The starting design is a 67-residue minibinder of three helices, modelled against a TetR family transcriptional regulator from an uncultured Sphingopyxis sp.

Target sequence: MAESAPGERNVREIVDLAFDAFNSGGAGALATWMAATGNDDALDPIVEAIHRLIDGMAPDAHEKRLMHEDTLALVLMALGDAQLGGPMAEALGLPRDTSRVLATELITGRIAKFWAEHGGKPAS

Starting binder: SFEEALEKLKKLSEENLEDLSKGSEEEKKIANELEDILDSVDPPTGYFTVVLAYIEVKMVKVVFKDN

This is the structural model for those sequences.
């Protein structure tokens, strides 16, 4: 009855949500401001809130680790893209959305590997 | 500027909360929890939390609920 595997299109939509939040939604500039002012302690309430929400949705320790790792990678890539993505893609001769394509491939592959290793919960 | 970024983030967080409140029962519960967080922390932290939590909720659906 498992109907869907994580589709690359569905992952890309989530990547776009994150990248847009950092590129045009204010999260990138705010994160940069927080780092520049040495206000790293402001992240503690955010991390605690996310952990509580995830604990309800992914109770297995391996599932929580996957979610934390993917969130870290996605946020760092989205922030880096917001700060440097345009100039870097231009200098390297790559399409502007290359980071989004790569983030999508990374997360899609990690999800597939996770389920392959942990008993095949997703029915592809 | 900081003020412009904060306003954009506020607007995004409001949109994300609205979307969750129209979703599944699980998403609606999360929206209520996020509203409580917004009331308990400084606004920039709250908006950022909402946006990141929204991304995480959507990812959980792709990883665990749709699989």
């Amino acid at each position: 009855m498992a109907e869907s595997a994580p589709g690359e299109r569905n992952v890309r939509e989530i990547v776009d949500l994150a990248f847009d939040a950092f590129n045009s939604g204010g999260a990138g500039a705010l994160a940069t401001w927080m780092a520049a002012t040495g206000n790293d302690d402001a992240l503690d309430p955010i991390v605690e809130a996310i952990h509580r929400l995830i604990d309800g949705m992914a109770p297995d320790a391996h599932e929580k680790r996957l979610m934390h790792e993917d969130t870290l990678a996605l946020v760092l890539m989205a922030l880096g893209d917001a700060q440097l993505g345009g100039p870097m893609a231009e200098a390297l001769g790559l399409p502007r959305d290359t980071s989004r394509v790569l983030a999508t491939e990374l997360i899609t592959g990690r999800i597939a590997k996770f389920w392959a290793e942990h008993g095949g919960k997703p029915a592809s | 500027s900081f003020e412009e970024a904060l306003e954009k983030l506020k607007k995004l967080s409001e949109e994300n909360l609205e979307d969750l409140s129209k979703g599944s029962e699980e998403e609606k519960k999360i929206a209520n929890e996020l509203e409580d967080i917004l009331d308990s922390v400084d606004p920039p932290t709250g908006y950022f939390t909402v946006v990141l939590a929204y991304i995480e909720v959507k990812m959980v659906k792709v990883v665990f609920k749709d699989n």

The binder's third helix supplies most of the interface, running from target L30 and I46 past I50 and I54 to M67 and W115. Its first helix lies against the target from A21 to W33, and its second rests on target L53 and M57.

Every structure here is a prediction, and computation, not experiment, decides whether a swap strengthens, weakens or maintains binding. Each design is made from the best design so far and compared with it, and swaps carry forward only if they improve on it.

Problem: Binder E56 lies against target I54 and M67 and hydrogen-bonds to T71. What does E56Y do?

Solution: The modelled interaction stays about the same. Tyrosine keeps those neighbours, reaches target I50 and hydrogen-bonds to H68 instead of T71. The larger ring may simply trade one workable fit for another.

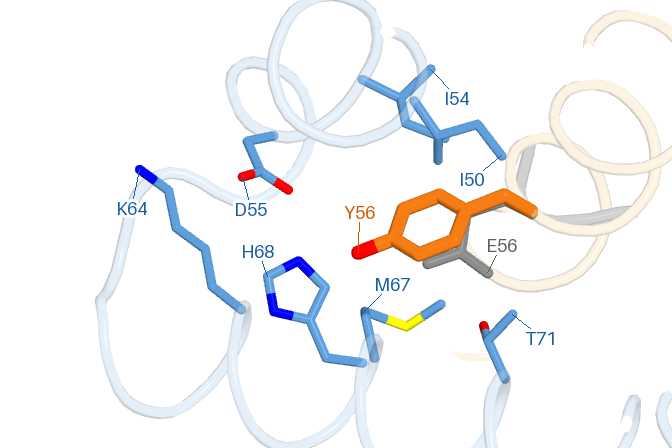
E56Y among target I50, I54, M67, H68 and T71, with the old side chain in gray, the new one in orange and target residues in blue. Here and below, any dashes link polar atoms that lie close in one sampled model; the text goes by what most predictions agree on, which may be fewer bonds.

Problem: In the binder's second helix, I30 rests on target L53 and M57. How does I30W fare?

Solution: There is little change in the modelled interaction. Tryptophan covers the same residues, while binder E33, L52 and E56 lose contact with target L53, I50 and I54, respectively. The extra bulk finds no new partner.

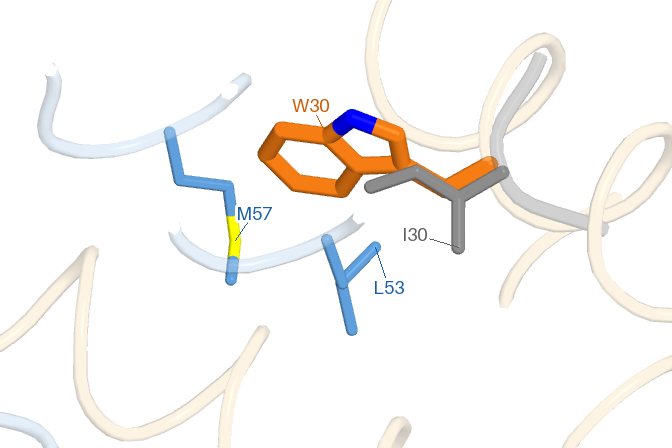
I30W beside target L53 and M57.

Problem: The binder's last residue, N67, only grazes target P6. What happens with N67H?

Solution: The modelled interaction holds steady. Histidine settles against target W115, but a contact made by a probably mobile chain end may be worth little.

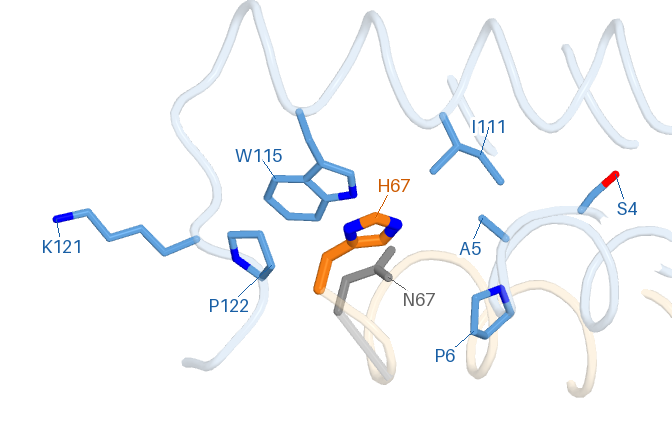
N67H near target P6, W115 and K121.

Problem: Binder D42 sits in a loop, with no lasting contact with the target. Does D42P matter?

Solution: The modelled interaction is essentially unchanged. Proline also stays clear of the target, although binder A5 now touches target L30. Any stiffening of the loop brings no evident benefit.

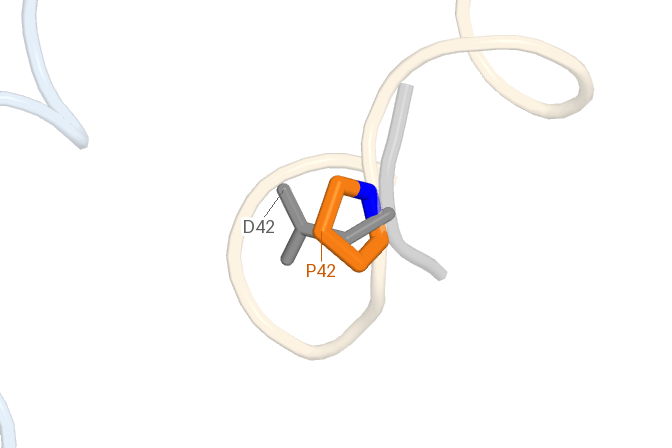
D42P, with no target residue close enough to draw.

Problem: In the binder's first helix, K8 leans on target G25 and L12 on A21. What comes of K8S/L12S?

Solution: The modelled interaction gets weaker. Binder S8 still meets target G25, but S12 leaves A21 and only brushes G25. Losing leucine's nonpolar contact is a plausible cause, though serine also favors helices less than either original residue, and the swaps cannot be separated.

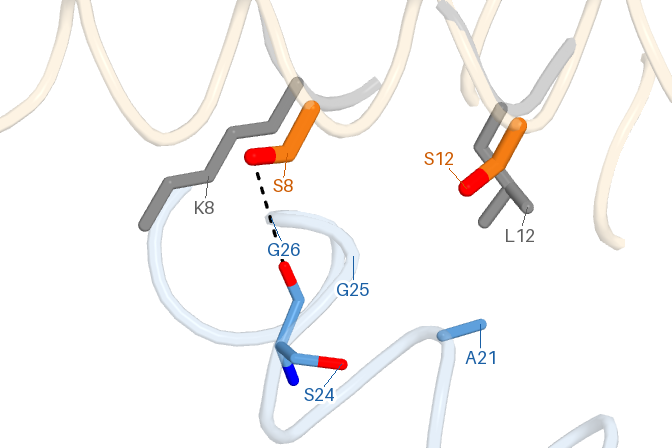
K8S/L12S facing target A21, S24, G25 and G26.

Problem: Binder V63 touches target M67 and I111 and makes a backbone hydrogen bond to W115, while binder N67 hardly reaches P6. What does V63I/N67K bring?

Solution: The modelled interaction comes out much as before. Isoleucine adds target L66 to valine's contacts, and lysine lies against M57 and hydrogen-bonds to its backbone. Binder M59 loses target M67, which may offset these additions.

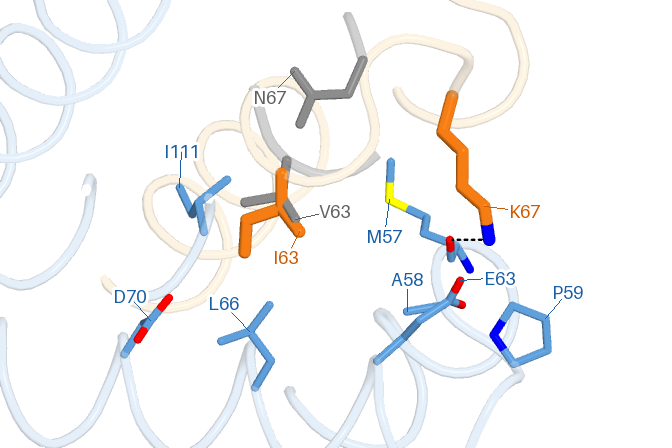
V63I/N67K with target M57, L66 and I111 among the surrounding residues.

Problem: Binder E26 rests on target M57, and binder V63 sits against M67 and I111. How does E26D/V63R compare?

Solution: Again the modelled interaction is about level. Aspartate stays on target M57. Arginine keeps valine's contacts, reaches L66 and forms a salt bridge with D70. Charges pay a price for shedding water when they pair, which could explain the lack of gain.

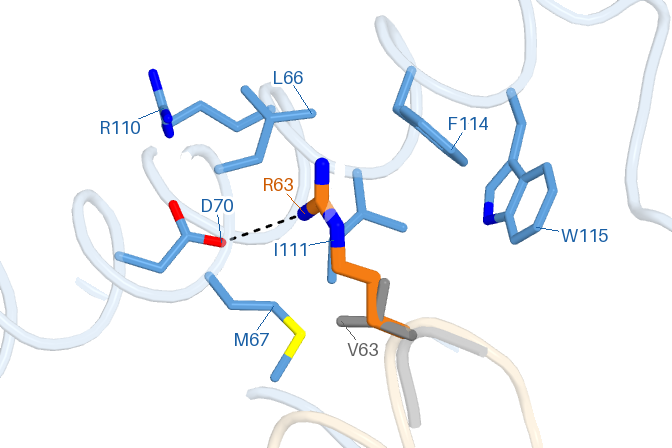
V63R beside target L66, M67, D70, I111 and W115.

Problem: Binder E56 still lies on target I54 and M67, with its hydrogen bond to T71. What about E56V?

Solution: The modelled interaction gets stronger, and this becomes the best design so far. Valine nestles against target L53 and I54, giving up M67 and the hydrogen bond, while binder E33 loses L53. A compact nonpolar side chain probably suits this greasy surface better than an acid. Removing the charge seems insufficient by itself, since the bulky, hydroxyl-bearing tyrosine brought no gain.

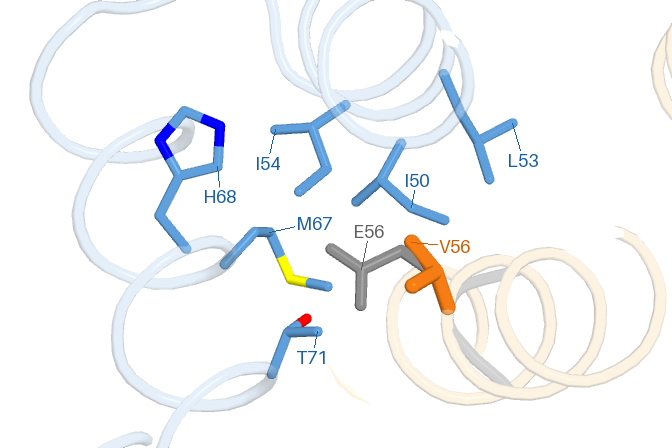
E56V among target I50, L53, I54, M67 and T71.

Problem: With V56 in place, binder T45 touches target I46, and binder V60 touches M57 and M67. What follows from T45I/V60Y?

Solution: The pair makes the modelled interaction stronger, and both swaps join V56 in the best design so far. Isoleucine spans target A42 and I46. Tyrosine keeps valine's partners, extends to A58 and hydrogen-bonds to the M57 backbone. Elsewhere, binder V56 gains target T71 and binder A5 loses G26. Both new side chains cover more nonpolar surface, a likely reason for the gain, but neither can claim it alone.

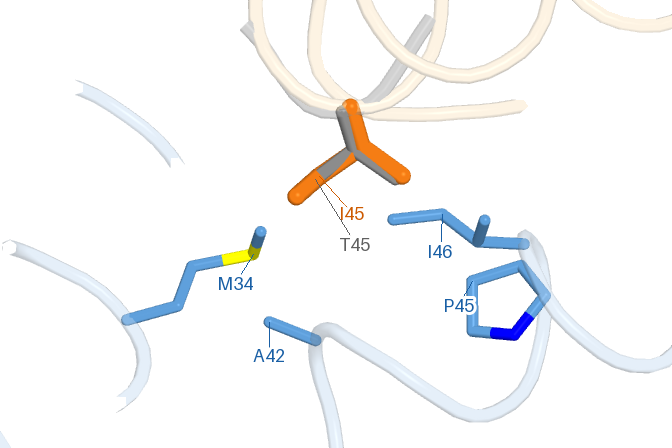
T45I next to target M34, A42, P45 and I46.

Problem: Binder A53 is just within reach of target I50 and L53. Does A53S make a difference?

Solution: The modelled interaction hardly moves. Serine is equally marginal against the same residues, so this position probably contributes little with either small side chain.

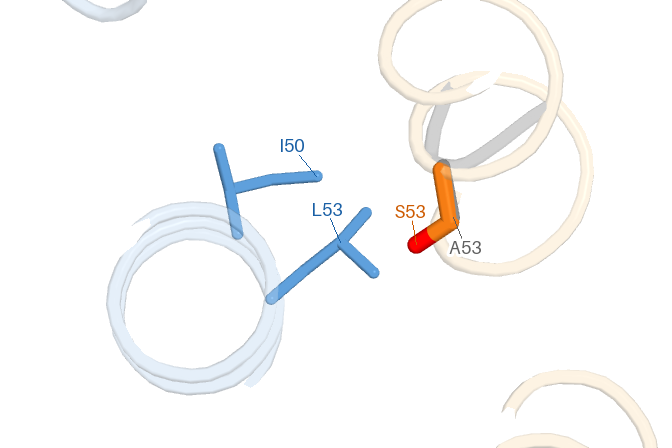
A53S near target I50 and L53.

Problem: Binder L9 lies across target G26, A27 and L30, with a backbone-to-backbone hydrogen bond to G25. Binder M59 touches target M67 and D70. What does L9N/M59L do?

Solution: The modelled interaction remains comparable. Asparagine loses target A27 but adds another hydrogen bond to the G25 backbone, while the new leucine keeps methionine's partners and reaches I14. Binder A5 regains target G26, and binder P44 loses L30. These small exchanges may cancel.

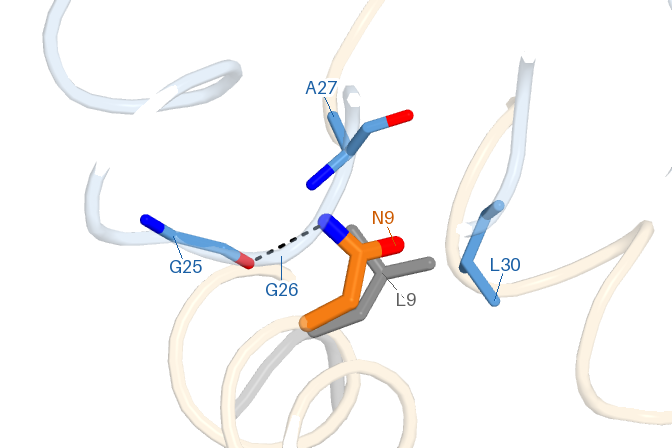
L9N against target G25, G26, A27 and L30.

Problem: Binder V62 contacts target N10, V11 and I14. What is the effect of V62A?

Solution: No clear shift appears in the modelled interaction. Alanine only skims target I14 and K121, which suggests that valine's contacts here carry little weight.

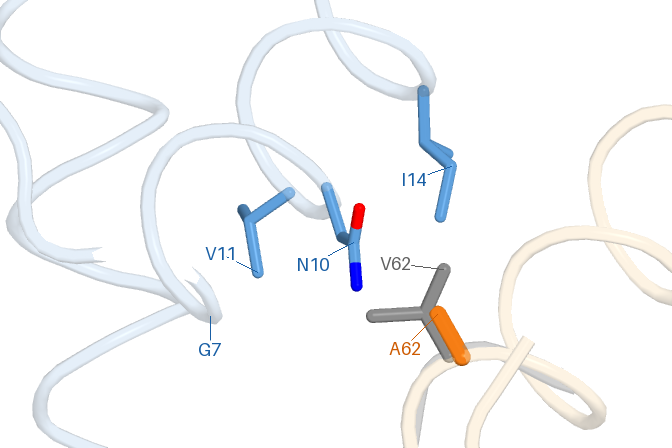
V62A near target G7, N10, V11 and I14.

Problem: Binder A5 lightly touches target G25, G26 and A29, while binder F48 is surrounded by F22, A27, L30, A31, M34 and I46. How does A5G/F48Y turn out?

Solution: This time the modelled interaction gets weaker. Glycine stays at the margin. Tyrosine hydrogen-bonds to the backbone of target G26 and A27 and keeps F22 and L30, but loses A31, M34 and I46.

Binder F2 shifts from target L30 to T32, and binder L9 loses A27 and its backbone bond to G25, although binder L52 gains F22. The hydroxyl may pull the ring out of its nonpolar pocket, but glycine could also loosen the first helix, so the cause is uncertain.

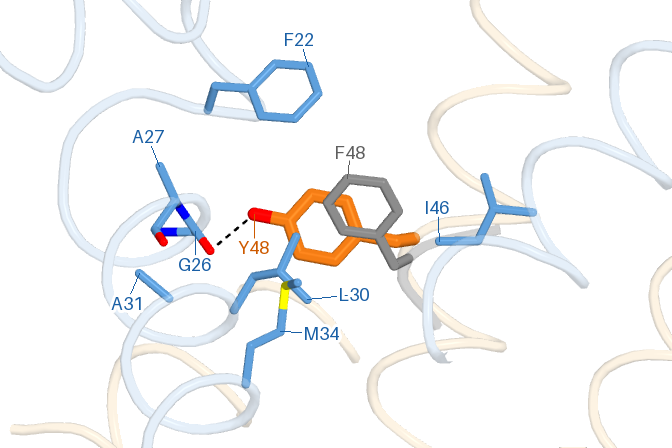
F48Y among target F22, G26, A27, L30, A31, M34 and I46.

Problem: Binder D42 still has no steady partner on the target. What does D42P do in a binder that now carries I45, V56 and Y60?

Solution: It leaves the modelled interaction about where it was. Proline again makes no lasting contact, consistent with a loop position outside the interface.

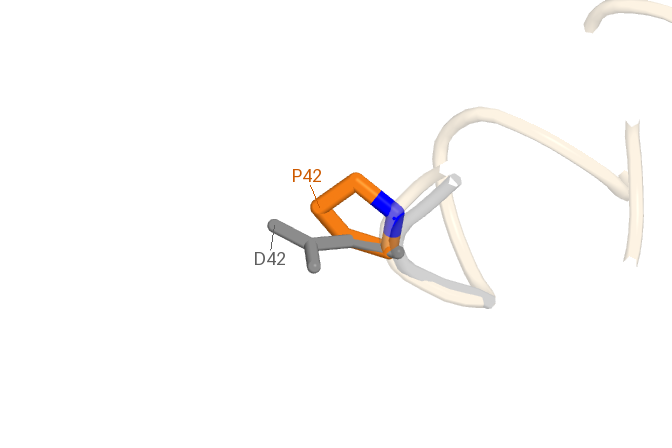
D42P in the updated binder, with no target residue near enough to show.

Problem: Binder E26 now only brushes target M57. Binder V63 rests on I111, with backbone hydrogen bonds to W115 and K121. What does E26L/V63T change?

Solution: The modelled interaction is roughly as strong as before. Leucine sits more fully on target M57, and threonine keeps I111 and the W115 bond but drops the one to K121. Binder V56 loses target T71. The W115 bond survives every swap tried at binder position 63, perhaps explaining that position's tolerance.

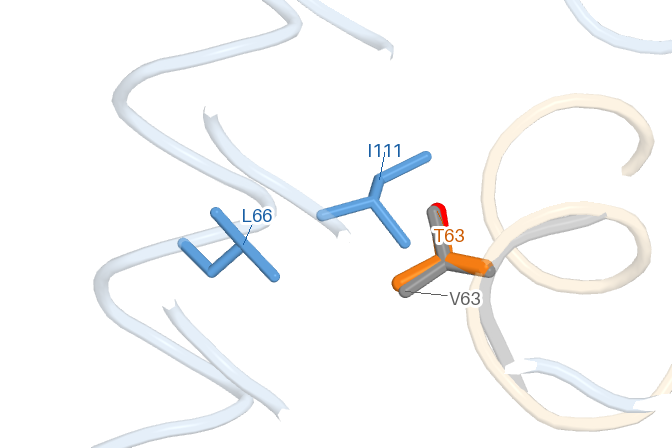
V63T beside target L66 and I111.

Problem: Binder Y54 lies on target L17. Binder Y60 covers M57, A58 and M67 and hydrogen-bonds to the M57 backbone. Where does Y54H/Y60I lead?

Solution: The result is a weaker modelled interaction. Histidine still touches target L17, while isoleucine keeps M57 and M67 but loses A58 and the hydrogen bond. Binder V63 gains target M67, and binder V56 loses T71. The missing ring at position 60 is a reasonable suspect, though the more polar histidine may share the cost.

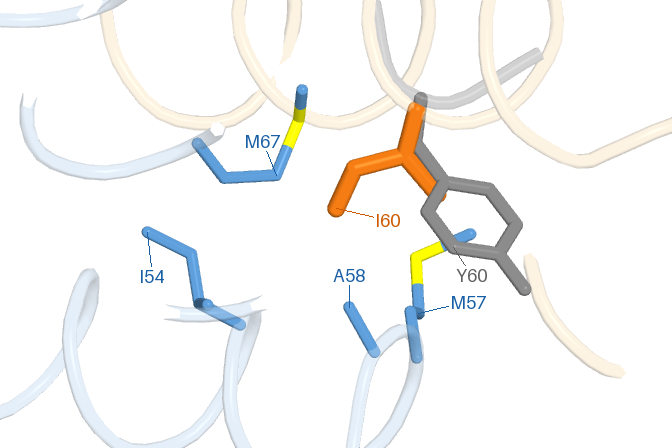
Y60I with target I54, M57, A58 and M67.

Problem: Binder L12 rests on target A21. What happens with L12F?

Solution: The modelled interaction gets weaker. Phenylalanine keeps target A21 and adds L17, so the contacts do not explain the loss. Together with the earlier serine pair, this hints that leucine's size and shape suit the spot.

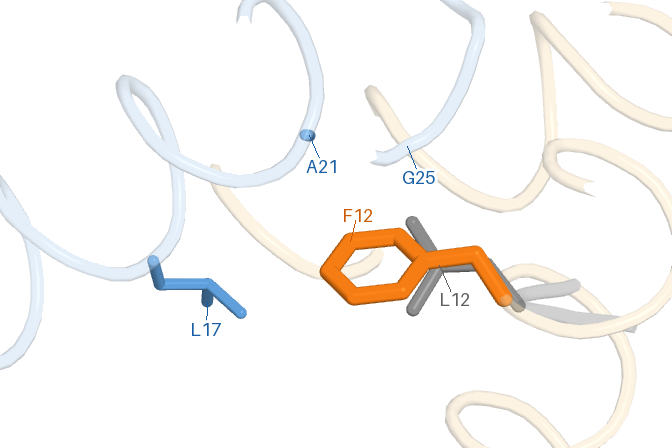
L12F near target L17, A21 and G25.

Problem: Binder Y60 sets its ring on target M57, A58 and M67 and hydrogen-bonds to the M57 backbone. What does Y60F, which removes the hydroxyl, do?

Solution: The modelled interaction is largely preserved. Phenylalanine covers the same residues without the hydrogen bond, and binder V56 loses target T71. Both that bond and that contact therefore look dispensable, making the ring the likelier useful part of the tyrosine.

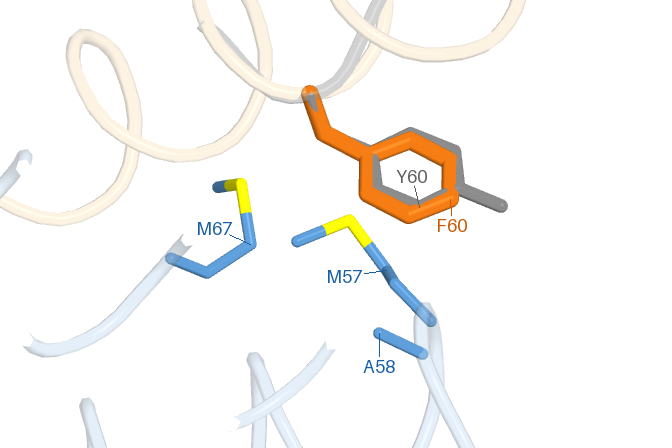
Y60F against target M57, A58 and M67.

Problem: Binder F2 lies against target L30 and W33. How does F2M do?

Solution: The modelled interaction neither gains nor loses appreciably. Methionine keeps target W33 but leaves L30, and binder V56 loses T71. A flexible nonpolar side chain appears sufficient at this end of the helix.

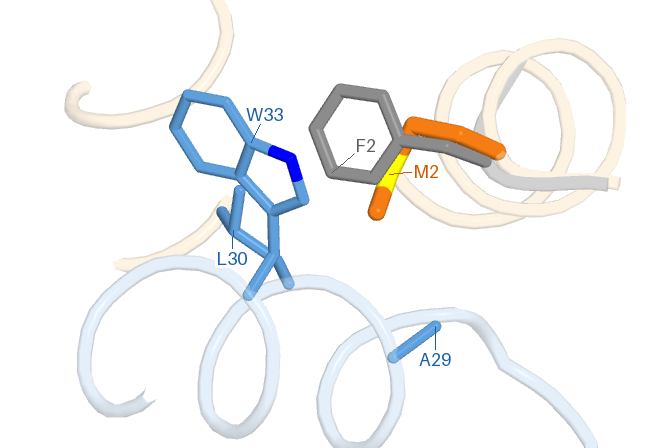
F2M beside target A29, L30 and W33.

The best design overall carries T45I/E56V/V60Y. Its modelled interaction is far stronger than that of the starting design, and its interface is predicted with confidence.

Final binder: SFEEALEKLKKLSEENLEDLSKGSEEEKKIANELEDILDSVDPPIGYFTVVLAYIVVKMYKVVFKDN

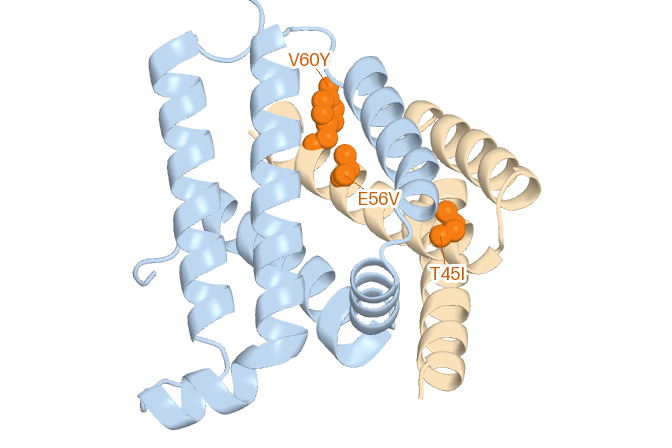
The final complex, with the target in pale blue, the binder in pale orange and the side chains that differ from the start as orange spheres.

For this target, the predictions favor a well-fitted nonpolar face along the binder's third helix. Binder position 56 does best with a compact hydrophobic residue, valine, against target I50, L53 and I54. Position 60 appears to suit an aromatic ring, tyrosine or phenylalanine, over target M57, A58 and M67. Isoleucine at position 45 covers target A42 and I46, although its benefit is seen only together with binder Y60. The predictions also favor keeping binder F48 in the pocket lined by target F22, L30, M34 and I46, and binder L12 on target A21.

The clearest swap to avoid is L12F. The pairs K8S/L12S, A5G/F48Y and Y54H/Y60I are also predicted to weaken binding, with the responsibility within each pair unresolved. Binder positions 2, 26, 30, 42, 53, 62, 63 and 67 tolerate the swaps tried, and extra polar bonds near the binder's tail bring no predicted gain. The modelled target seems to reward nonpolar side chains of the right size more than added bulk or additional hydrogen bonds.